# Tuning a nanobody against an Arthrobacter DUF4166 protein

The target is a DUF4166 domain-containing protein from Arthrobacter: MSGIYREVLGSAFDRLRPELRDYFSLPVGAVGTGTGTFARAGCPRPALRPLMRAVPLRGAFFGDYGEQVPFSIENRAHRDAAGRPALTAVRTFRFPSATRIFEDTTTLVAPGRLQDALGTGRRLVTGLALSPRADGALVMDSFGAALHLGPVRVPLPGPVGASARVVQWWDAASGRFRISAEVRQRQLGTVFVYDGAFDYAVG

The starting nanobody, numbered sequentially rather than by an antibody scheme, is: QLQLVESGGGLVQAGGSLRLSCTASGSYKALGWFRQGPGKEREFVAYIFRSSDDTYYADSVKGRFTISRDNAKNTLYLQMNSLKSEDTAVYYCAAIRSLGDILIFVWGKGTRVTVSS

Predicted structure:
Amino acid sequence: MSGIYREVLGSAFDRLRPELRDYFSLPVGAVGTGTGTFARAGCPRPALRPLMRAVPLRGAFFGDYGEQVPFSIENRAHRDAAGRPALTAVRTFRFPSATRIFEDTTTLVAPGRLQDALGTGRRLVTGLALSPRADGALVMDSFGAALHLGPVRVPLPGPVGASARVVQWWDAASGRFRISAEVRQRQLGTVFVYDGAFDYAVG
Amino acid sequence: QLQLVESGGGLVQAGGSLRLSCTASGSYKALGWFRQGPGKEREFVAYIFRSSDDTYYADSVKGRFTISRDNAKNTLYLQMNSLKSEDTAVYYCAAIRSLGDILIFVWGKGTRVTVSS
């Protein structure tokens, strides 16, 4: 089966750079791994870090911040318990004083529909919209956030929710993948970022 | 259940001072002040933790504004000194709570502060 990203993008998938098409075509059962460095990672506004530490989303957002932060990524393509194709990503951030994990599972929950579940318990759930950029990058935008508490779904409307934009591209000059992510809470502004470069291999 | 009532806004000349008040009752992790200037997004100003009285400020107001609270009266204060025209905004009191692993904000109606040059 084609990957979940091709299923949603359809023919637009072919507008991505070849290197990104390979990255986003991890077959079910396969594992991709990468290492790199984030130029910035974490909560960039010092005054907000104590809030983020007080109410952490375990396995996702945290109150640390650093520059030139080493990281690794592991992507596992799989099927969930309902047989739906999914990709689980685990990013490990290696700050000088702590190691932090950012993990999520992106699932094809219906034709043309991606859902992203963040954190160790996968309790923060969003829709995910994909669009190719003219230079062959992939732009991913979150929407419709909700908190899942067991079987109960609590929608998080715009004033109380947060949204993310993630851009992935191929940097031909360096021969590396690049990623830039920004999470904004409407009232607080930017609460979380990571941007950097990495090498990646399947298998 | 959680209610927030602001007061103290008004017109003041640049260099002047104002003190905002917010009565807040109920359960929260922190109380804070936010502001929204003309044509701008709402921005963080200052907050104080319930448990520790630790205070935190946006860079643009640090040294000029002081947040404090009176637990007996359930009242949050923002002392604003050395006011500048760029401080003109509607100021909102907010309670910062958790729902599971995320932050939730409960907002007051706001009080208008106008700083004339």

All structures and shifts in binding described here are computed predictions, not measurements.

## The long binding loop and the framework beside it

Do the binder changes Leu99Val and Ile102Leu raise affinity, lower it or leave it alone? They lower predicted affinity sharply. In the starting design, our first parent, these loop residues rest on target Leu147 and Leu156. The mutant has no reliable bound structure, so contacts cannot explain why such mild swaps cost so much.

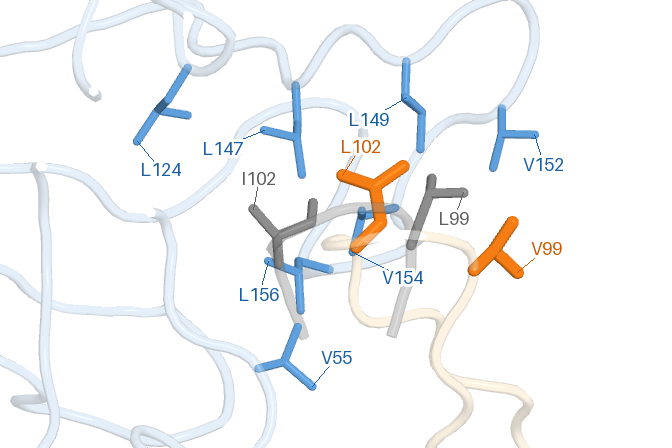
Ile102Leu and Leu99Val, with old side chains gray and new ones orange, near target Leu124, Leu147 and Leu156 in blue. Throughout, dashed lines are the polar contacts of just the one model drawn; the text goes by what most predictions agree on, which may be fewer bonds.

Is the Phe49Trp, Ile96Val mutant worse at binding than the parent? Yes, it is predicted to be far worse. Binder Phe49 lies against Pro50, Leu51 and Ala54 on a target helix, and Ile96 also meets Leu51. Enlarging one while trimming the other may spoil the fit, though the mutant's placement is uncertain.

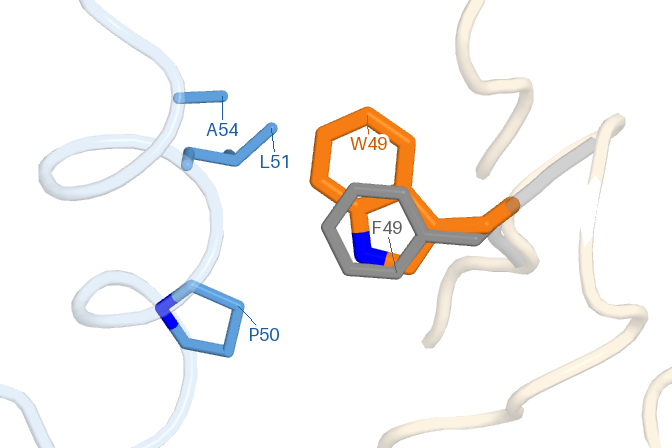
Phe49Trp beside target Pro50, Leu51 and Ala54.

Do Phe49His and Ile102Thr make a stronger binder or a weaker one? A much weaker one, by prediction. Both put polar groups where the parent meets oily target residues, including Leu51 and Leu156. That is a plausible cause, but no dependable complex emerges to confirm it.

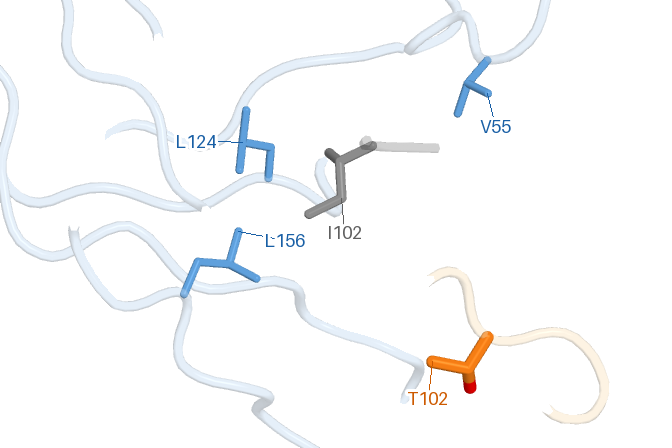
Ile102Thr, overlaid on the parent's pose, near target Val55, Leu124 and Leu156.

Does the Tyr47Gly, Asp101Ser mutant outperform the parent? No, it is expected to fall far short. Binder Tyr47 hydrogen-bonds to the backbone of target Ala47 and Leu51, while Asp101 forms a salt bridge with target Arg123. The replacements lack the groups behind those bonds, and the mutant finds no clear docking position.

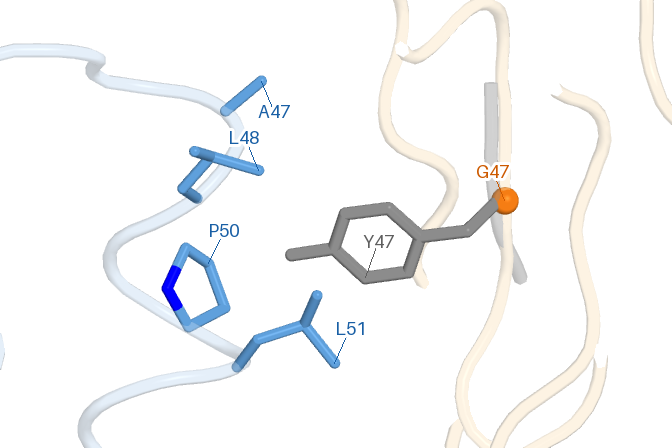
Tyr47Gly, overlaid on the parent's pose, near target Ala47, Pro50 and Leu51.

Do Ser98Asn and Asp101Gly damage binding? They don't: predicted binding improves, and this mutant becomes the parent. The old residues sit against target Val55 and Leu57, whereas the new ones only graze that stretch, and binder Ile102 trades target Leu156 for Leu124. The salt bridge to Arg123 is gone, so it appears dispensable. Glycine may let the loop settle differently, but neither change can be credited alone.

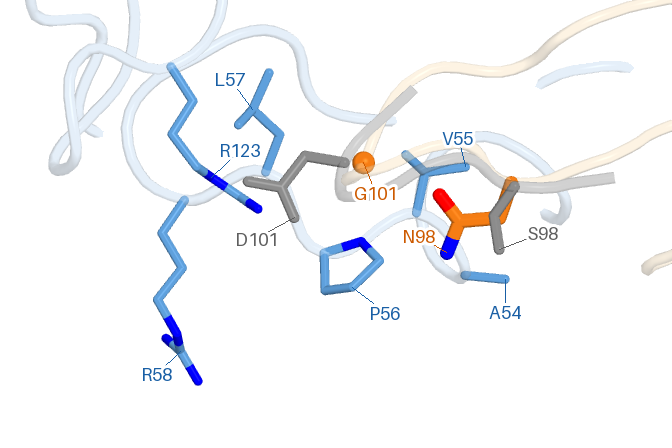
Asp101Gly and Ser98Asn near target Val55, Pro56, Leu57 and Arg123.

Is Leu99Phe with Leu103Val an improvement? No, it is a predicted step backward. Phe99 reaches beyond target Leu147 to Val154 and Leu156, but the shorter Val103 keeps only Val55, giving up target Leu51 and Met52. Extra contact in one place does not guarantee a better interface.

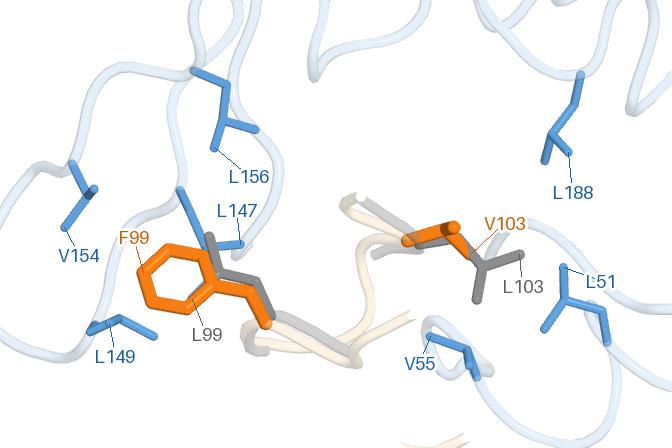
Leu99Phe and Leu103Val among target Leu51, Val55, Leu147, Val154 and Leu156.

How do Phe49Leu and Phe105Leu affect affinity? They greatly reduce it in the prediction. Leu49 loses target Pro50 and only brushes Leu51, while Leu105 keeps target Leu188 and adds Gln187. Binder Trp107 also slips off Leu188. The flat rings probably cover these surfaces better than leucine does.

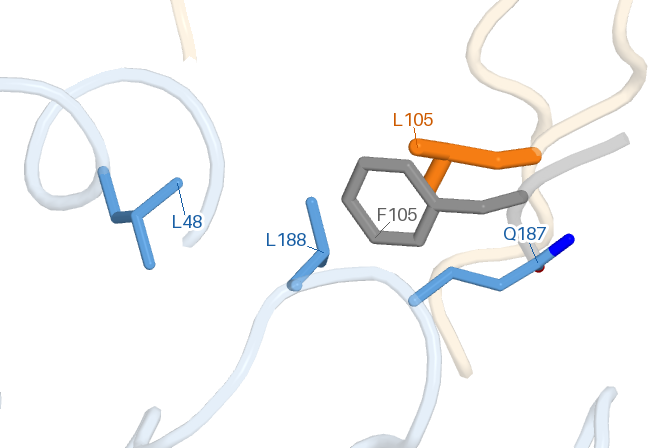
Phe105Leu beside target Leu48, Gln187 and Leu188.

## Around target Val55 and the leucine-rich strands

Is the Lys29Leu, Ile102Leu mutant worse than the parent? No, its computed binding is better, and both changes carry forward. Lys29 hardly reaches target Ala54, whereas Leu29 settles on Val55, a suitably nonpolar partner. Leu102 keeps target Leu124 and Leu147 but leaves Leu57. Ile102Leu also appears in the first mutant, a reminder that a pair's outcome is no verdict on each member.

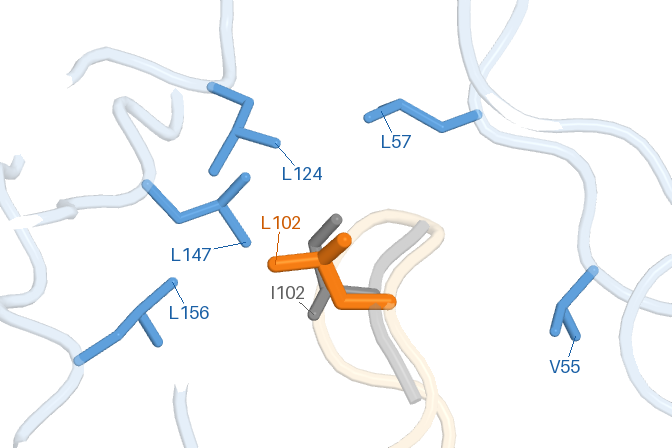
Ile102Leu near target Leu57, Leu124 and Leu147.

Do Phe49Asn and Asn98Ser strengthen binding or weaken it? They are predicted to weaken it severely. The parent's Phe49 covers the target helix and Asn98 touches target Val55, but the mutant cannot be placed with confidence. A small polar amide is probably a poor substitute for the ring.

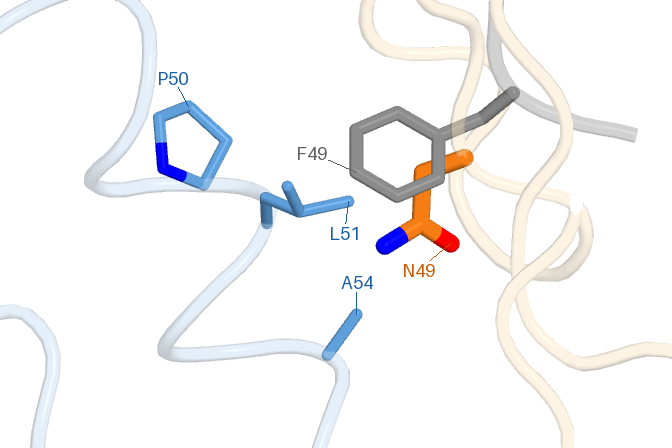
Phe49Asn beside target Pro50, Leu51 and Ala54.

Does Leu29Glu with Ile104Val beat the parent? No, it underperforms in the prediction. Val104 preserves the contact with target Val160, but Glu29 only skims Val55, and binder Leu102 loses target Leu147. A charged side chain seems ill suited to the greasy surface at Val55.

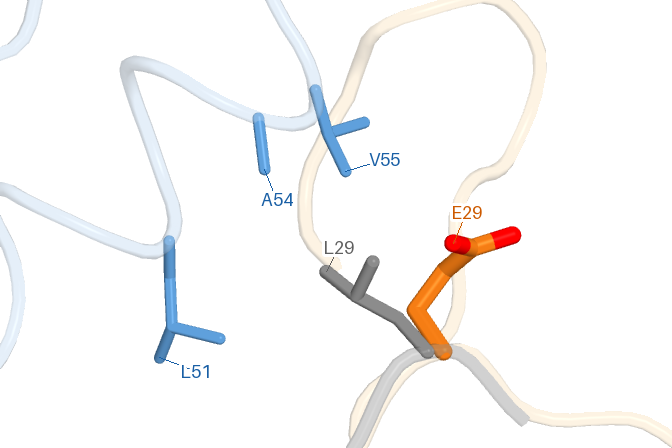
Leu29Glu near target Leu51, Ala54 and Val55.

Do Leu29Val and Leu99Asp harm binding? Yes, modelled binding suffers badly. Val29 still meets target Val55, but Asp99 nearly loses Leu147, and the backbone hydrogen bond from binder Gly100 to target Arg123 disappears. A carboxylate facing leucine is the likelier culprit, although the pair leaves that unproven.

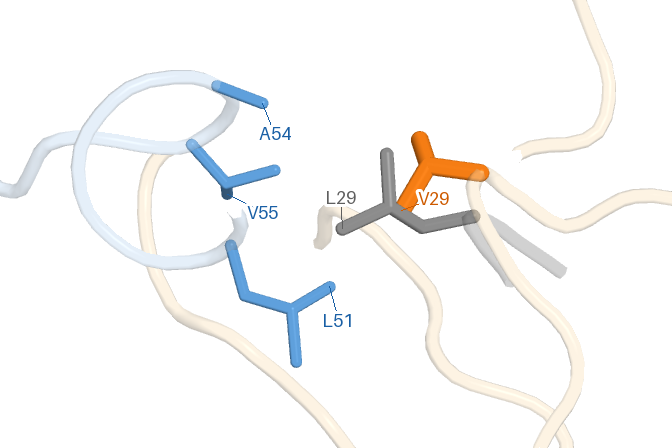
Leu29Val near target Leu51, Ala54 and Val55.

## From target Leu188 to Arg123

Do Ile104Leu and Phe105Thr improve on the parent? No, they are a large predicted setback. Leu104 stays on target Val160, while Thr105 makes only glancing contact with Leu188, where the ring had rested. New hydrogen bonds to target Gln185 and Gln187 apparently cannot offset the lost packing and the loss of binder Gly100's bond to Arg123.

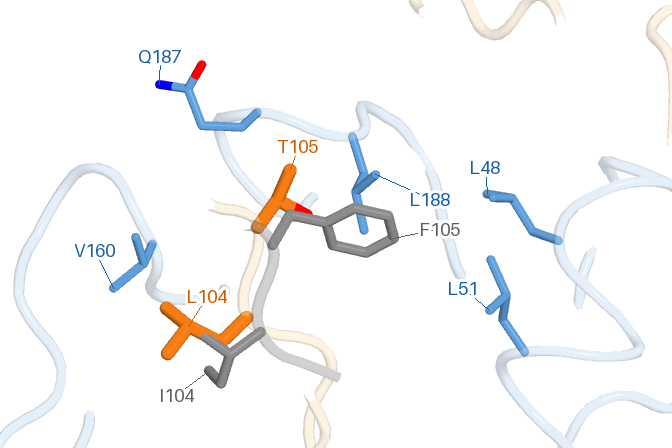
Phe105Thr and Ile104Leu near target Val160, Gln187 and Leu188.

Do Phe49Tyr and Gly100Tyr enhance affinity, reduce it or neither? They reduce computed affinity. Tyr49 hydrogen-bonds to the target backbone at Pro50 and Leu51, but no longer lies against Pro50 or Ala54. Tyr100 gains target Leu149 and forfeits the bond to Arg123. Either trade could account for the decline.

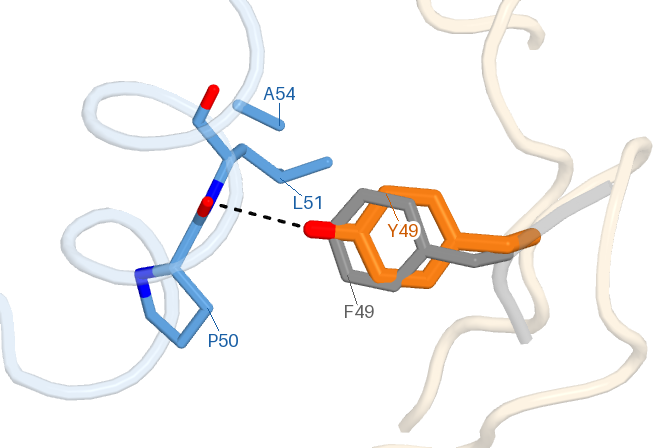
Phe49Tyr beside target Pro50, Leu51 and Ala54.

Does the Gly100Ser, Leu102Asp mutant bind less well than the parent? Yes, far less well, according to the prediction. The parent's Gly100 bonds to target Arg123, and Leu102 nestles against Leu124 and Leu147. Burying a charge between leucines should be costly, though there is no trustworthy mutant structure to inspect.

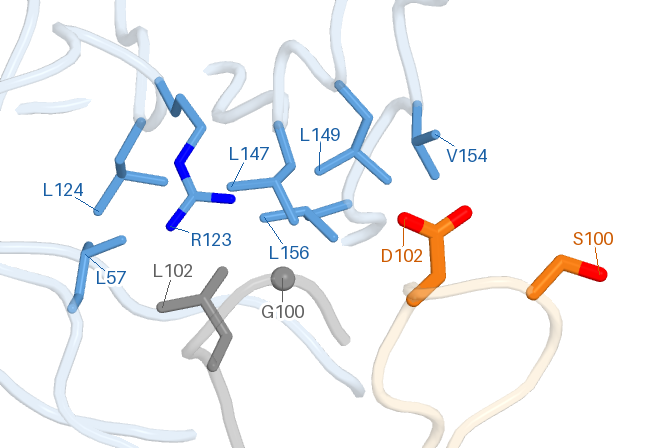
Leu102Asp and Gly100Ser, overlaid on the parent's pose, near target Arg123, Leu124 and Leu147.

Is the Thr55Gly, Leu103Pro mutant a stronger binder or a weaker one? It is predicted to be stronger, and becomes the parent. Binder position 55 has no lasting target contact before or after. Pro103 keeps target Val55 but releases Leu51 and Met52. Elsewhere, binder Phe34 reaches target Gln187, and Phe44 gains Leu48 plus a backbone-to-backbone hydrogen bond with Gln187.

Valine at 103 sheds the same contacts in a mutant that fares worse, so smaller size alone is an unlikely explanation. Proline may shape the loop, or Gly55 may help the framework adjust.

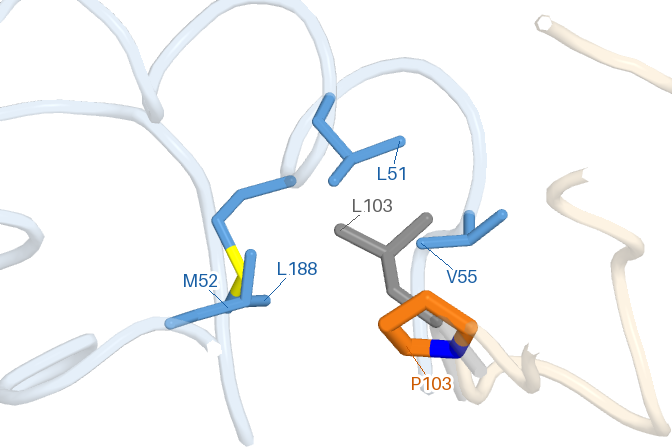
Leu103Pro among target Leu51, Met52, Val55 and Leu188.

Does Gly100Leu with Gly101Glu outdo this parent? No, predicted binding falls. Both glycines touch the target only lightly. Leu100 now presses on target Leu147 and Leu149, while Glu101 merely brushes the Val55 to Arg58 stretch. Binder Leu99 loses Leu147 and Phe44 loses its bond to Gln187, suggesting that the added bulk displaces useful contacts.

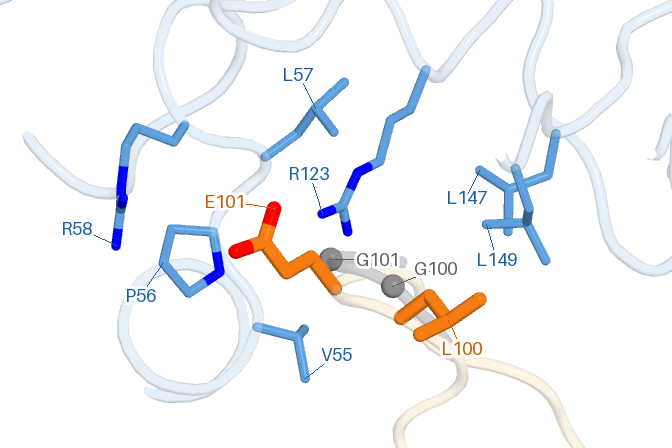
Gly101Glu and Gly100Leu near target Leu57, Arg58, Leu147 and Leu149.

## The framework tyrosines and the target helix

Do Leu29Ile and Tyr47Arg hurt binding? They do, heavily, in the prediction. The parent's Leu29 touches target Ala54, and Tyr47 both covers Leu51 and bonds to the helix backbone. Flexible, charged arginine is unlikely to do both jobs, although the mutant's binding geometry is unresolved.

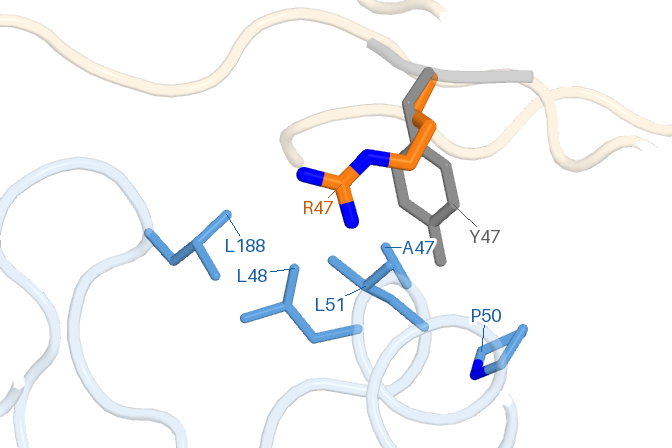
Tyr47Arg, overlaid on the parent's pose, near target Ala47, Leu48 and Leu51.

Is Tyr47Phe with Tyr56Phe a step forward? No, it is a long step back in predicted binding. Only two hydroxyl groups are removed, yet no convincing complex remains. In the parent, Tyr56 leans on target Pro50 while Tyr47 also makes hydrogen bonds, so the Tyr47 hydroxyl is the more likely loss to matter.

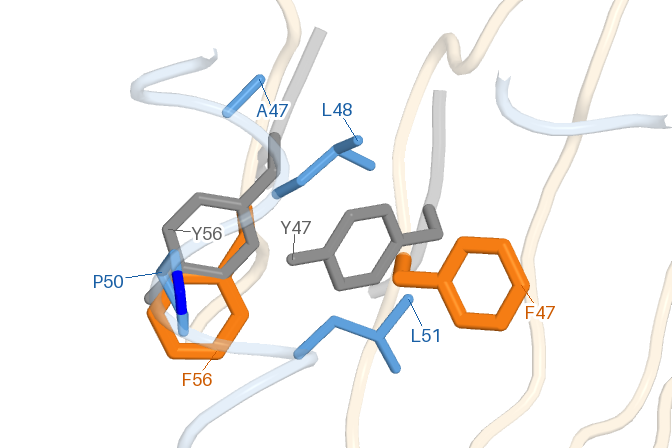
Tyr56Phe and Tyr47Phe near target Ala47, Pro50 and Leu51.

## The whole interface

The best design carries Lys29Leu, Thr55Gly, Ser98Asn, Asp101Gly, Ile102Leu and Leu103Pro. It is predicted to bind far better than the starting nanobody, with a confidently modelled interface.

Its sequence is: QLQLVESGGGLVQAGGSLRLSCTASGSYLALGWFRQGPGKEREFVAYIFRSSDDGYYADSVKGRFTISRDNAKNTLYLQMNSLKSEDTAVYYCAAIRNLGGLPIFVWGKGTRVTVSS

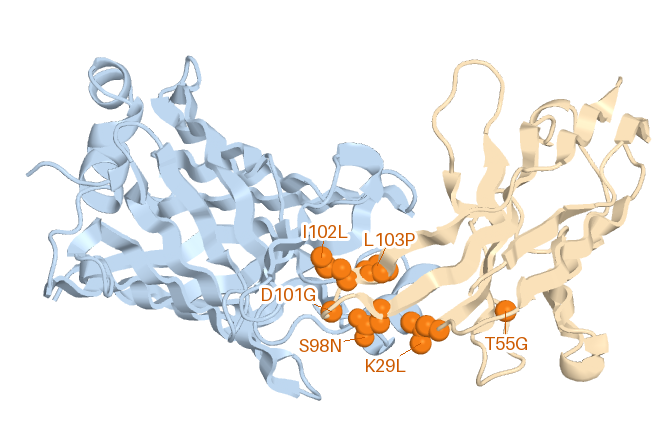
The final complex, with the target pale blue, the binder pale orange and side chains that differ from the start as orange spheres.

The predictions favor a largely hydrophobic binder surface supported by hydrogen bonds to the target's backbone. Against the target helix, they favor Tyr47 with its hydroxyl, Phe49 and Tyr56. Around target Gln187 and Leu188, the preferred design keeps aromatic Phe34, Phe44, Phe105 and Trp107, though only Phe105 is put to the test.

In the binder's long loop, they favor leucines at 99 and 102 facing target Leu147, glycines at 100 and 101, and Asn98 and Pro103 against target Val55. Nearby, leucine suits binder position 29. Because the changes come in pairs, each preference is an inference.

The predictions argue against acidic residues at binder positions 29, 99 and 102, bulky side chains in place of the loop glycines, and replacing Tyr47, Phe49 or Phe105. On this target, preserving the nonpolar fit appears to matter more than keeping the salt bridge to its Arg123.